# Nanobody replacements at a MerR-like protein surface

The target is a MerR-like DNA binding protein from Burkholderiales, or possibly one domain of it. The site spans helices, short strands and a proline-rich loop, with nonpolar patches bordered by arginines and lysines.

Target sequence: MTTQHNTVNQDTPDRVLYRNDLSEELRVGSECIRRWMRAGKLPPPDVYVSRKTIGWRLSTLRAAGINLV

Starting nanobody: QVQLVESGGGLVQAGGSLTLSCVASGRTFSTYNMGWFRQAPGKEREFVAAILSSNGRTNYADSVKGRFTISRDDAKNTVYLQMNSLKPEETAVYYCAAYRLDDDDDDGGFERYWGQGTQVTVSS

Modelled complex:
Amino acid sequence: MTTQHNTVNQDTPDRVLYRNDLSEELRVGSECIRRWMRAGKLPPPDVYVSRKTIGWRLSTLRAAGINLV
Amino acid sequence: QVQLVESGGGLVQAGGSLTLSCVASGRTFSTYNMGWFRQAPGKEREFVAAILSSNGRTNYADSVKGRFTISRDDAKNTVYLQMNSLKPEETAVYYCAAYRLDDDDDDGGFERYWGQGTQVTVSS
Repeated sequence: MTTQHNTVNQDTPDRVLYRNDLSEELRVGSECIRRWMRAGKLPPPDVYVSRKTIGWRLSTLRAAGINLV
Repeated sequence: QVQLVESGGGLVQAGGSLTLSCVASGRTFSTYNMGWFRQAPGKEREFVAAILSSNGRTNYADSVKGRFTISRDDAKNTVYLQMNSLKPEETAVYYCAAYRLDDDDDDGGFERYWGQGTQVTVSS
């Protein structure tokens, strides 16, 4: 029996990082993430849960040259 | 509210070129950042390119750098994607995106609009 509710990428390269996840991974504050978004230093967010809950797939960040430690 | 319509897709041989266009309707096109994503059959939508409204800074996926060029013409409310040296793996539906991070509004946030997409098919 398959379910259509299990959309979260598991332990794969394409996990989702919301703004706070990215902040933790890059060791910067949330204001820095906002500033980078406004300056175009991050690719467009491609995960949209709500207007205030947005993020990136890991593959999107890596495609744009952002290698997470 | 922003509406986006892509055009310029089609069939092209590997090594060939295409130019995609995306015409936006709505006020204040010049305040939106623009981008292109693509979705190949059976895959997730992936980032291709983006261009900022404020300073025209561009950002590209590493797989397309040097071959693709994004540009915008605010007088025509249009963003372009020039694609050169196309590869069969770039066969996908290409989607235009418009996005903007709201200013100081606590209830604001992220605005994002998608077009309906244009098919690009690269034959080997």

Numbering is sequential along each chain, without an antibody scheme. All structures and outcomes come from computational prediction and may differ from real binding. Each mutant is made from, and compared with, the working design, meaning the best so far.

## F110→D

Binder F110, in CDR3, packs against target P45, Y48 and I54, and forms a backbone hydrogen bond with target R51. What happens with aspartate here?

The replacement is predicted to impair binding, and no reliable pose emerges. A small, charged side chain probably suits this largely nonpolar patch poorly.

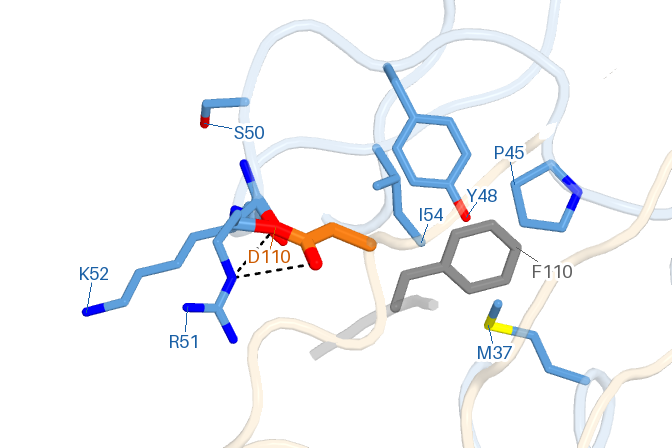
F110→D near target P45, Y48 and I54, with the old side chain gray, the new one orange and target residues blue. The close-ups each come from a single predicted structure, whose polar contacts are dashed; the text goes by what most predictions agree on, which may be fewer bonds.

## G109→K/F110→P

Binder G109 only grazes target R51, while F110 covers the nonpolar patch. How do lysine and proline compare?

Predicted binding is about the same, so the working design stays. K109 still grazes target R51, P110 packs against target Y48 alone, and binder D103 loses its salt bridge to target R38. These diminished contacts do not explain the tie.

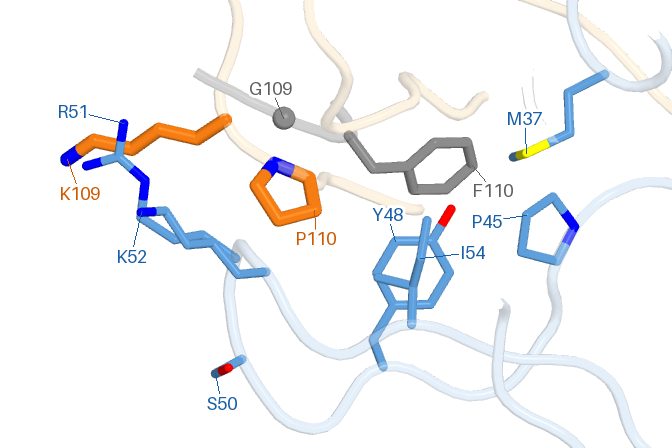
G109→K/F110→P near target Y48 and R51.

## L101→E/F110→R

In CDR3, binder L101 rests on target M37, and F110 on target P45, Y48 and I54. What if both become charged?

This mutant is predicted to impair binding and has no dependable pose. Losing nonpolar packing is a plausible cause, though neither replacement is isolated.

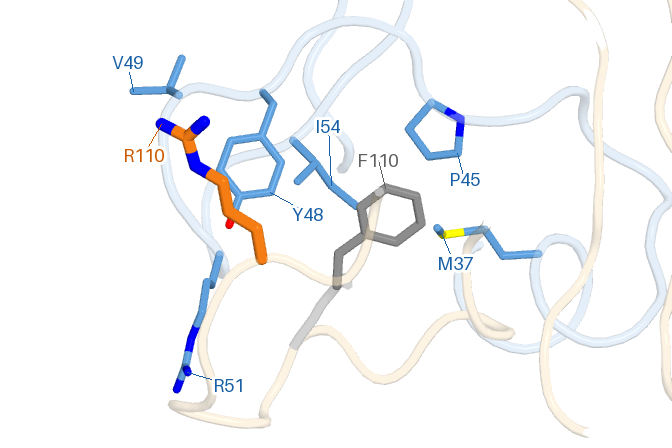
F110→R, laid onto the earlier design's pose, near target P45, Y48 and I54.

## R57→K/F110→D

Binder R57, in CDR2, lies against target G40 and K41. What does lysine there do alongside aspartate at the patch F110 covers?

The prediction is again impaired binding, with an uncertain pose. F110→D does this alone, so little can be learned about the lysine.

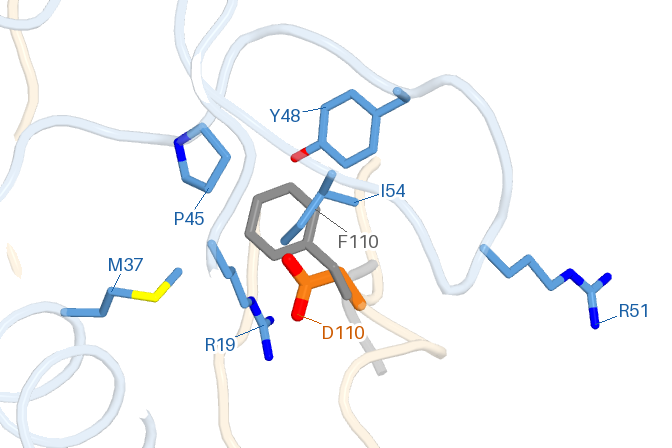
F110→D near target P45, Y48 and I54.

## S54→E

Binder S54, in CDR2, makes only glancing contact with target R38. Does glutamate change anything?

It is predicted to improve binding and joins the working design. Contact with target R38 remains marginal in this model, but attraction between the opposite charges may help.

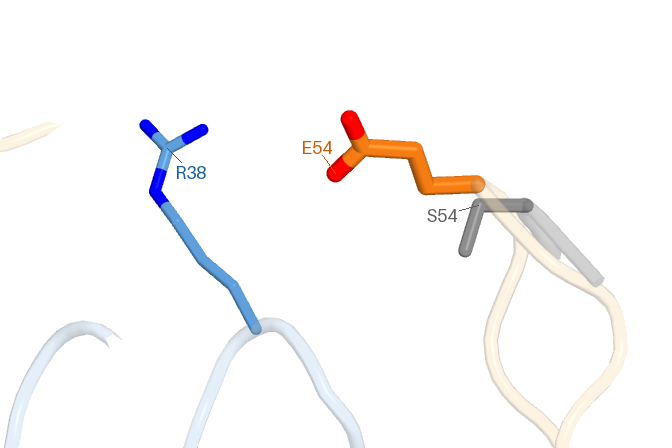
S54→E beside target R38.

## R112→M

Binder R112, in CDR3, now hydrogen-bonds to the backbone of target P45 and D46. What follows from swapping it for methionine?

Predicted binding improves, and M112 is kept, though it only brushes target P44 and P45. Binder R57 gains a hydrogen bond to the target A39 backbone, while binder R45 approaches the like-charged target R57. Shedding a positive charge near a basic surface may outweigh the lost bonds.

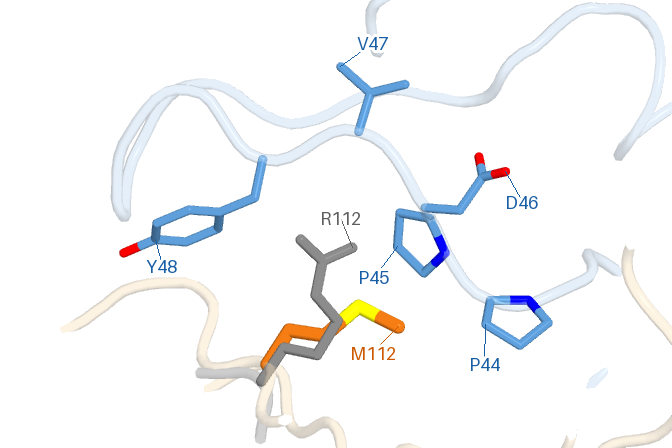
R112→M near target P44, P45 and D46.

## G109→P

Binder G109 sits at the fringe of target R51 and K52. How does proline fare?

Proline is predicted to impair binding, even though it packs against target R51 and binder D106 gains a salt bridge to target R34. Its rigid backbone may constrain the loop unfavorably.

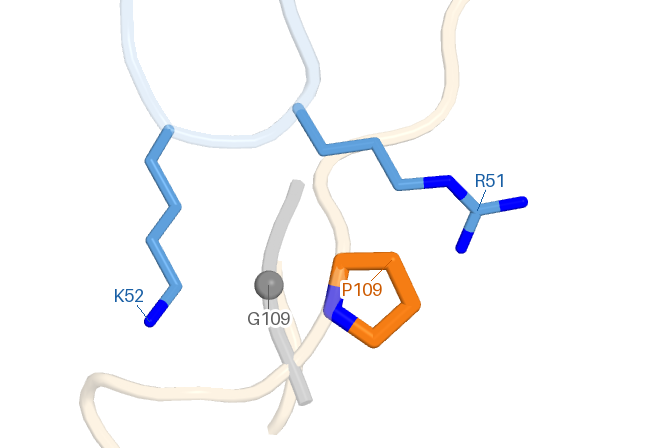
G109→P beside target R51 and K52.

## F110→W

Binder F110 still covers target P45, Y48 and I54. What does a larger ring do?

The model predicts impaired binding. W110 keeps the backbone bond and its contacts with target P45 and I54, but trades target Y48 for M37. Binder R57 also loses its bond to target A39. The extra bulk may shift the fit.

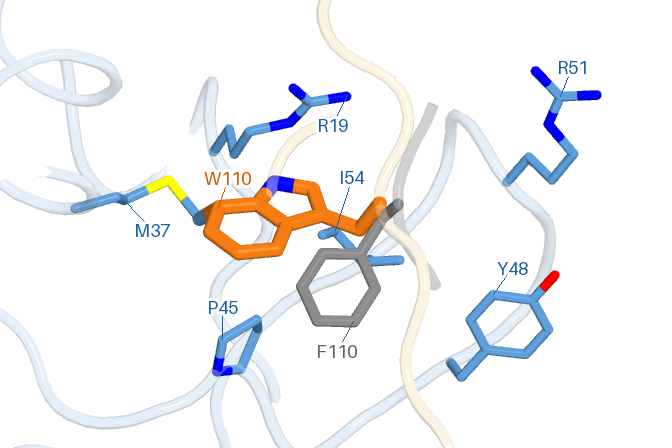
F110→W among target M37, P45, Y48 and I54.

## D103→N/D104→E

In CDR3, binder D103 now forms a salt bridge with target R34, while D104 has no stable contact. What comes of neutralizing one and lengthening the other?

Together they are predicted to impair binding. N103 merely grazes target R38, and E104 target R34. The missing salt bridge may be responsible, but the two effects cannot be separated.

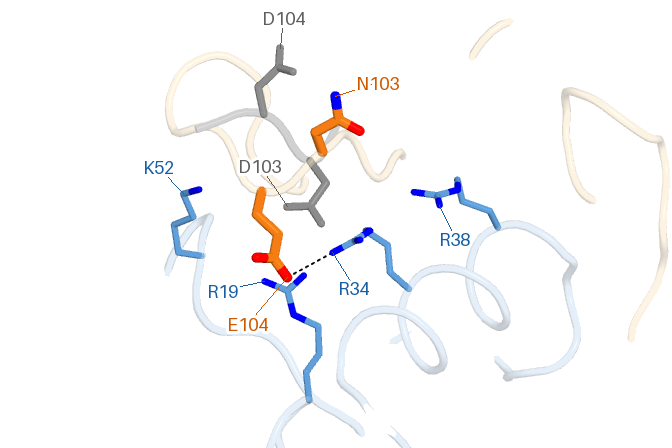
D103→N/D104→E near target R34 and R38.

## L52→V

Binder L52, in CDR2, packs against target A39 and G40. How does the shorter valine compare?

Valine is predicted to improve binding and is carried forward. It keeps both contacts, and binder L101 gains packing against target R34. Binder R45 moves away from target R57, while binder R57 loses its bond to target A39 and nears target K41. A compact side chain may let the surfaces settle together better.

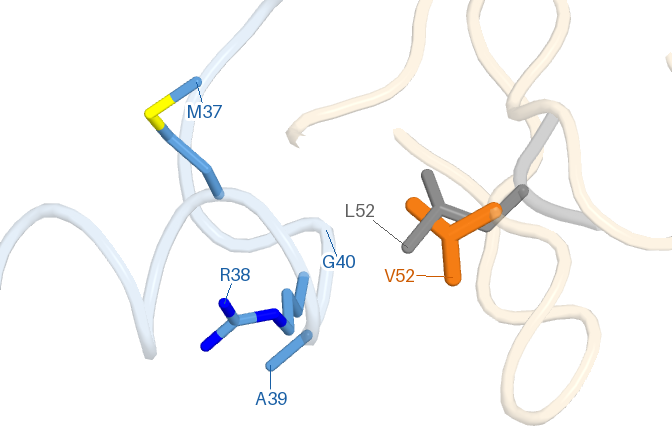
L52→V against target A39 and G40.

## F110→Y

Binder F110 now touches target M37 as well as P45, Y48 and I54. What does adding a hydroxyl do?

Predicted binding hardly changes, and F110 stays. Y110 loses target M37, keeps the other contacts and hydrogen-bonds to the target P45 backbone. That bond may only repay the cost of burying a polar group.

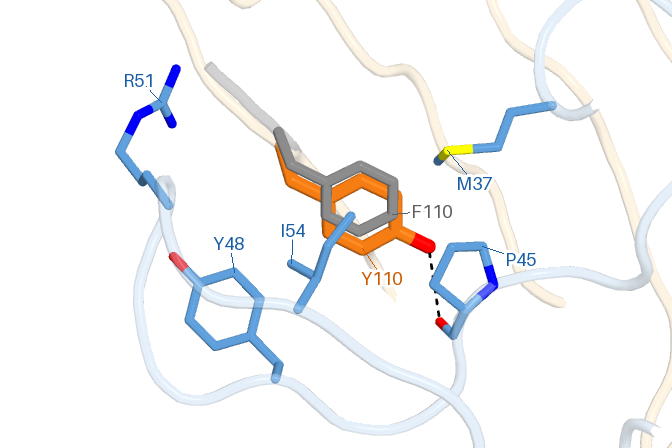
F110→Y near target P45, Y48 and I54.

## L101→W/D103→E

Binder L101 lies against target R34 and M37, and D103 forms a salt bridge with target R38. What if both side chains grow?

This mutant is predicted to impair binding severely. W101 keeps both contacts and reaches target R19, but E103 loses the bridge and only skims target R34. Crowding, the lost bridge or both could be responsible.

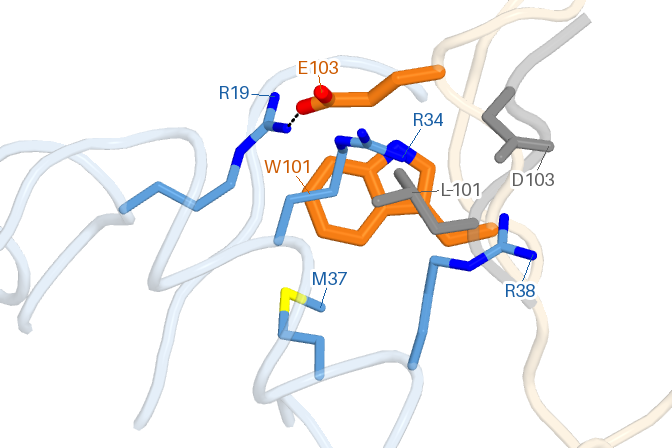
L101→W/D103→E near target R19, R34, M37 and R38.

## R57→E/D103→Y

Binder R57 presses against the like-charged target K41, while D103 pairs with target R38. What do glutamate and tyrosine bring?

Predicted binding stays level, and neither is adopted. E57 lightly touches target A39, and Y103 packs against target R38. Relief from repulsion may offset the lost salt bridge.

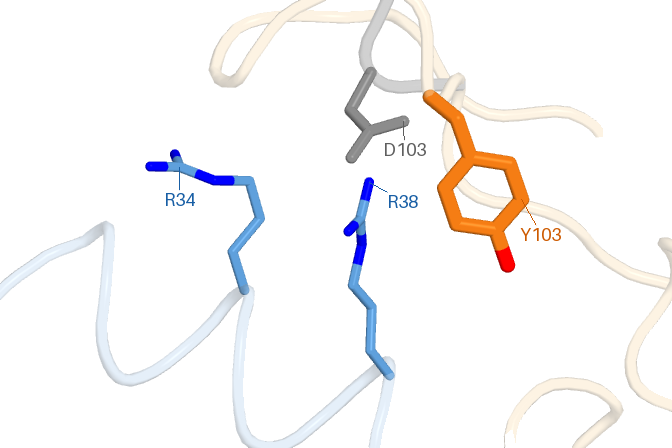
D103→Y near target R34 and R38.

## R57→S/D105→A

Binder R57 remains against target K41, and D105, in CDR3, has no lasting contact. How do two small, neutral residues perform?

The pair is predicted to improve binding, and both enter the working design. S57 just reaches target A39, while A105 makes no steady contact. Removing repulsion from target K41 is plausible, though neither replacement is tested alone.

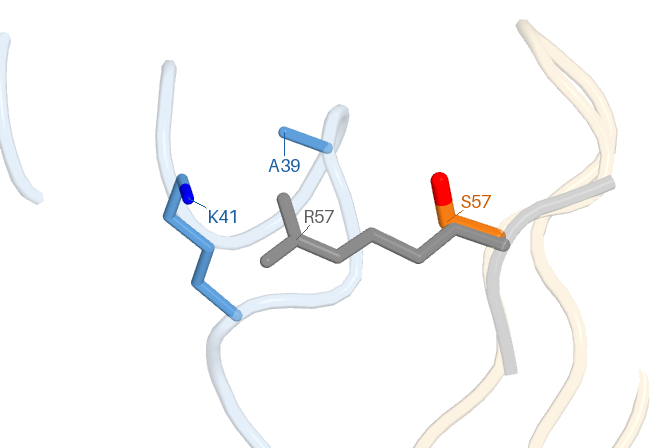
R57→S near target A39 and K41.

## F110→D in the updated design

Binder F110 still packs against target P45, Y48 and I54. How does aspartate behave in this background?

A large loss of binding is predicted. D110 forms a salt bridge with target R19 and keeps its contact with I54 and backbone bond to R51, but leaves P45 and Y48. Binder M112 now touches target Y48, and binder G108 loses its backbone bond to target K52. The salt bridge apparently cannot replace the ring's packing.

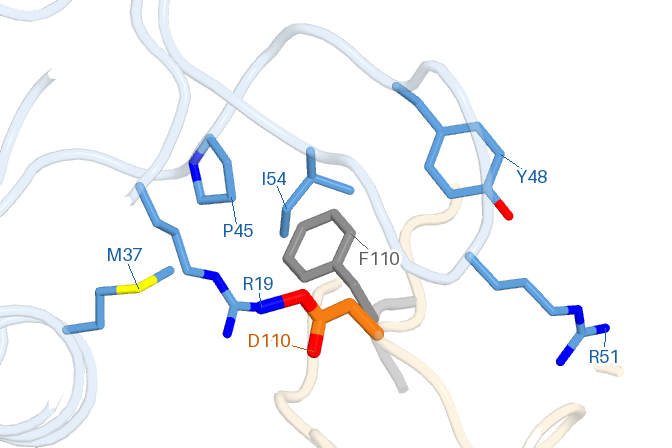
F110→D near target R19, P45, Y48 and I54.

## G109→P/F110→Y

Binder G109 skims target R51 and K52, beside F110 on the nonpolar patch. What do proline and tyrosine do together?

The combination is predicted to impair binding. Y110 adds packing on target M37 and a bond to the target P45 backbone, and binder D103 and D104 gain polar contacts. However, binder G108 loses its bond to target K52, and binder E44 its salt bridge to target R57. The earlier single replacements point to proline as the likelier cause.

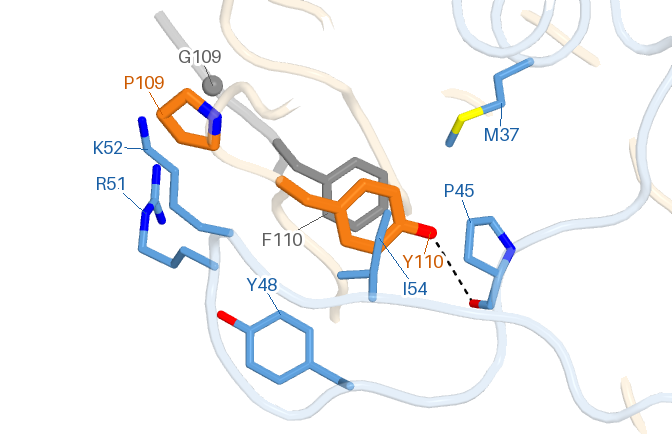
G109→P/F110→Y near target P45, Y48, R51 and K52.

## L101→K/A105→D

Binder L101 packs against target R34, while A105 has no stable partner. What happens with lysine at the first and aspartate restored at the second?

Impaired binding is predicted. K101 sits near the like-charged target R19, and D105 finds no partner. Binder D102 gains a salt bridge to target R51 and F110 a backbone bond to target Y48, but the links from binder E44 and G108 disappear. Repulsion may contribute, though the lysine is not isolated.

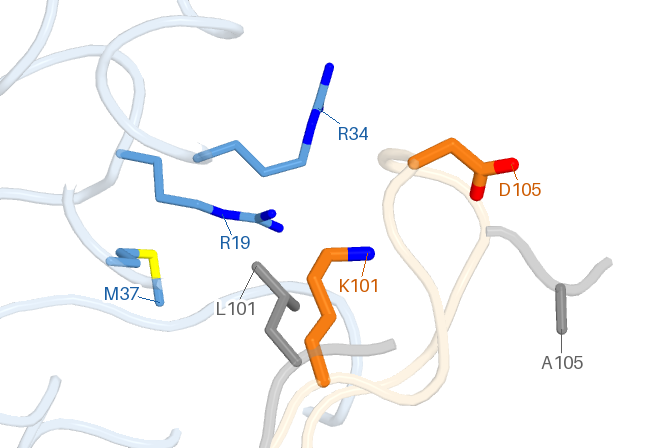
L101→K/A105→D, with target R19, R34 and M37.

## N59→D

Binder N59, in CDR2, hydrogen-bonds to the backbone of target G40. How does the similarly shaped aspartate compare?

It is predicted to impair binding sharply. D59 loses that bond and only grazes target G40, L42, P43 and A64, while binder G108 loses its bond to target K52. Asparagine probably donates to a backbone carbonyl, which aspartate cannot normally do.

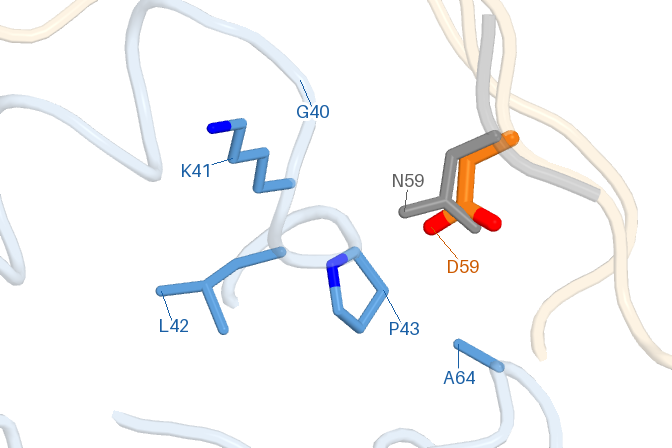
N59→D near target G40, L42, P43 and A64.

## The resulting design

The best design carries L52→V/S54→E/R57→S/D105→A/R112→M. It is predicted to bind far better than the starting nanobody, with a confidently modelled interface.

Final sequence: QVQLVESGGGLVQAGGSLTLSCVASGRTFSTYNMGWFRQAPGKEREFVAAIVSENGSTNYADSVKGRFTISRDDAKNTVYLQMNSLKPEETAVYYCAAYRLDDDADDGGFEMYWGQGTQVTVSS

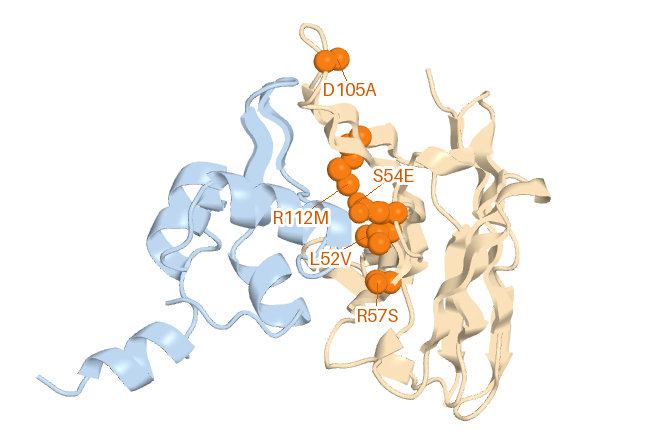
The final complex, with the target pale blue, the binder pale orange and changed side chains as orange spheres.

## What this target wants

The predictions favor a nonpolar core, with binder F37, F47, A50 and Y99 around target P44, and F110 on target P45, Y48 and I54. Tyrosine is tolerated at 110, as is proline when paired with K109, whereas aspartate and tryptophan fare worse. Backbone hydrogen bonds from binder R45, D62, G108 and F110 frame this core.

In CDR2, the predictions favor compact V52 against target A39 and G40, a hydrogen-bond donor at 59, and acidic E54, which forms a salt bridge with target R38 in the final model. Neutral M112 is preferred to arginine, and S57 and A105 are favored as a pair.

The predictions argue against G109→P and against charge or bulk at binder 101, although that position changes only in combinations. Acidic side chains can suit this basic surface, but not at the expense of F110's packing or N59's hydrogen bond.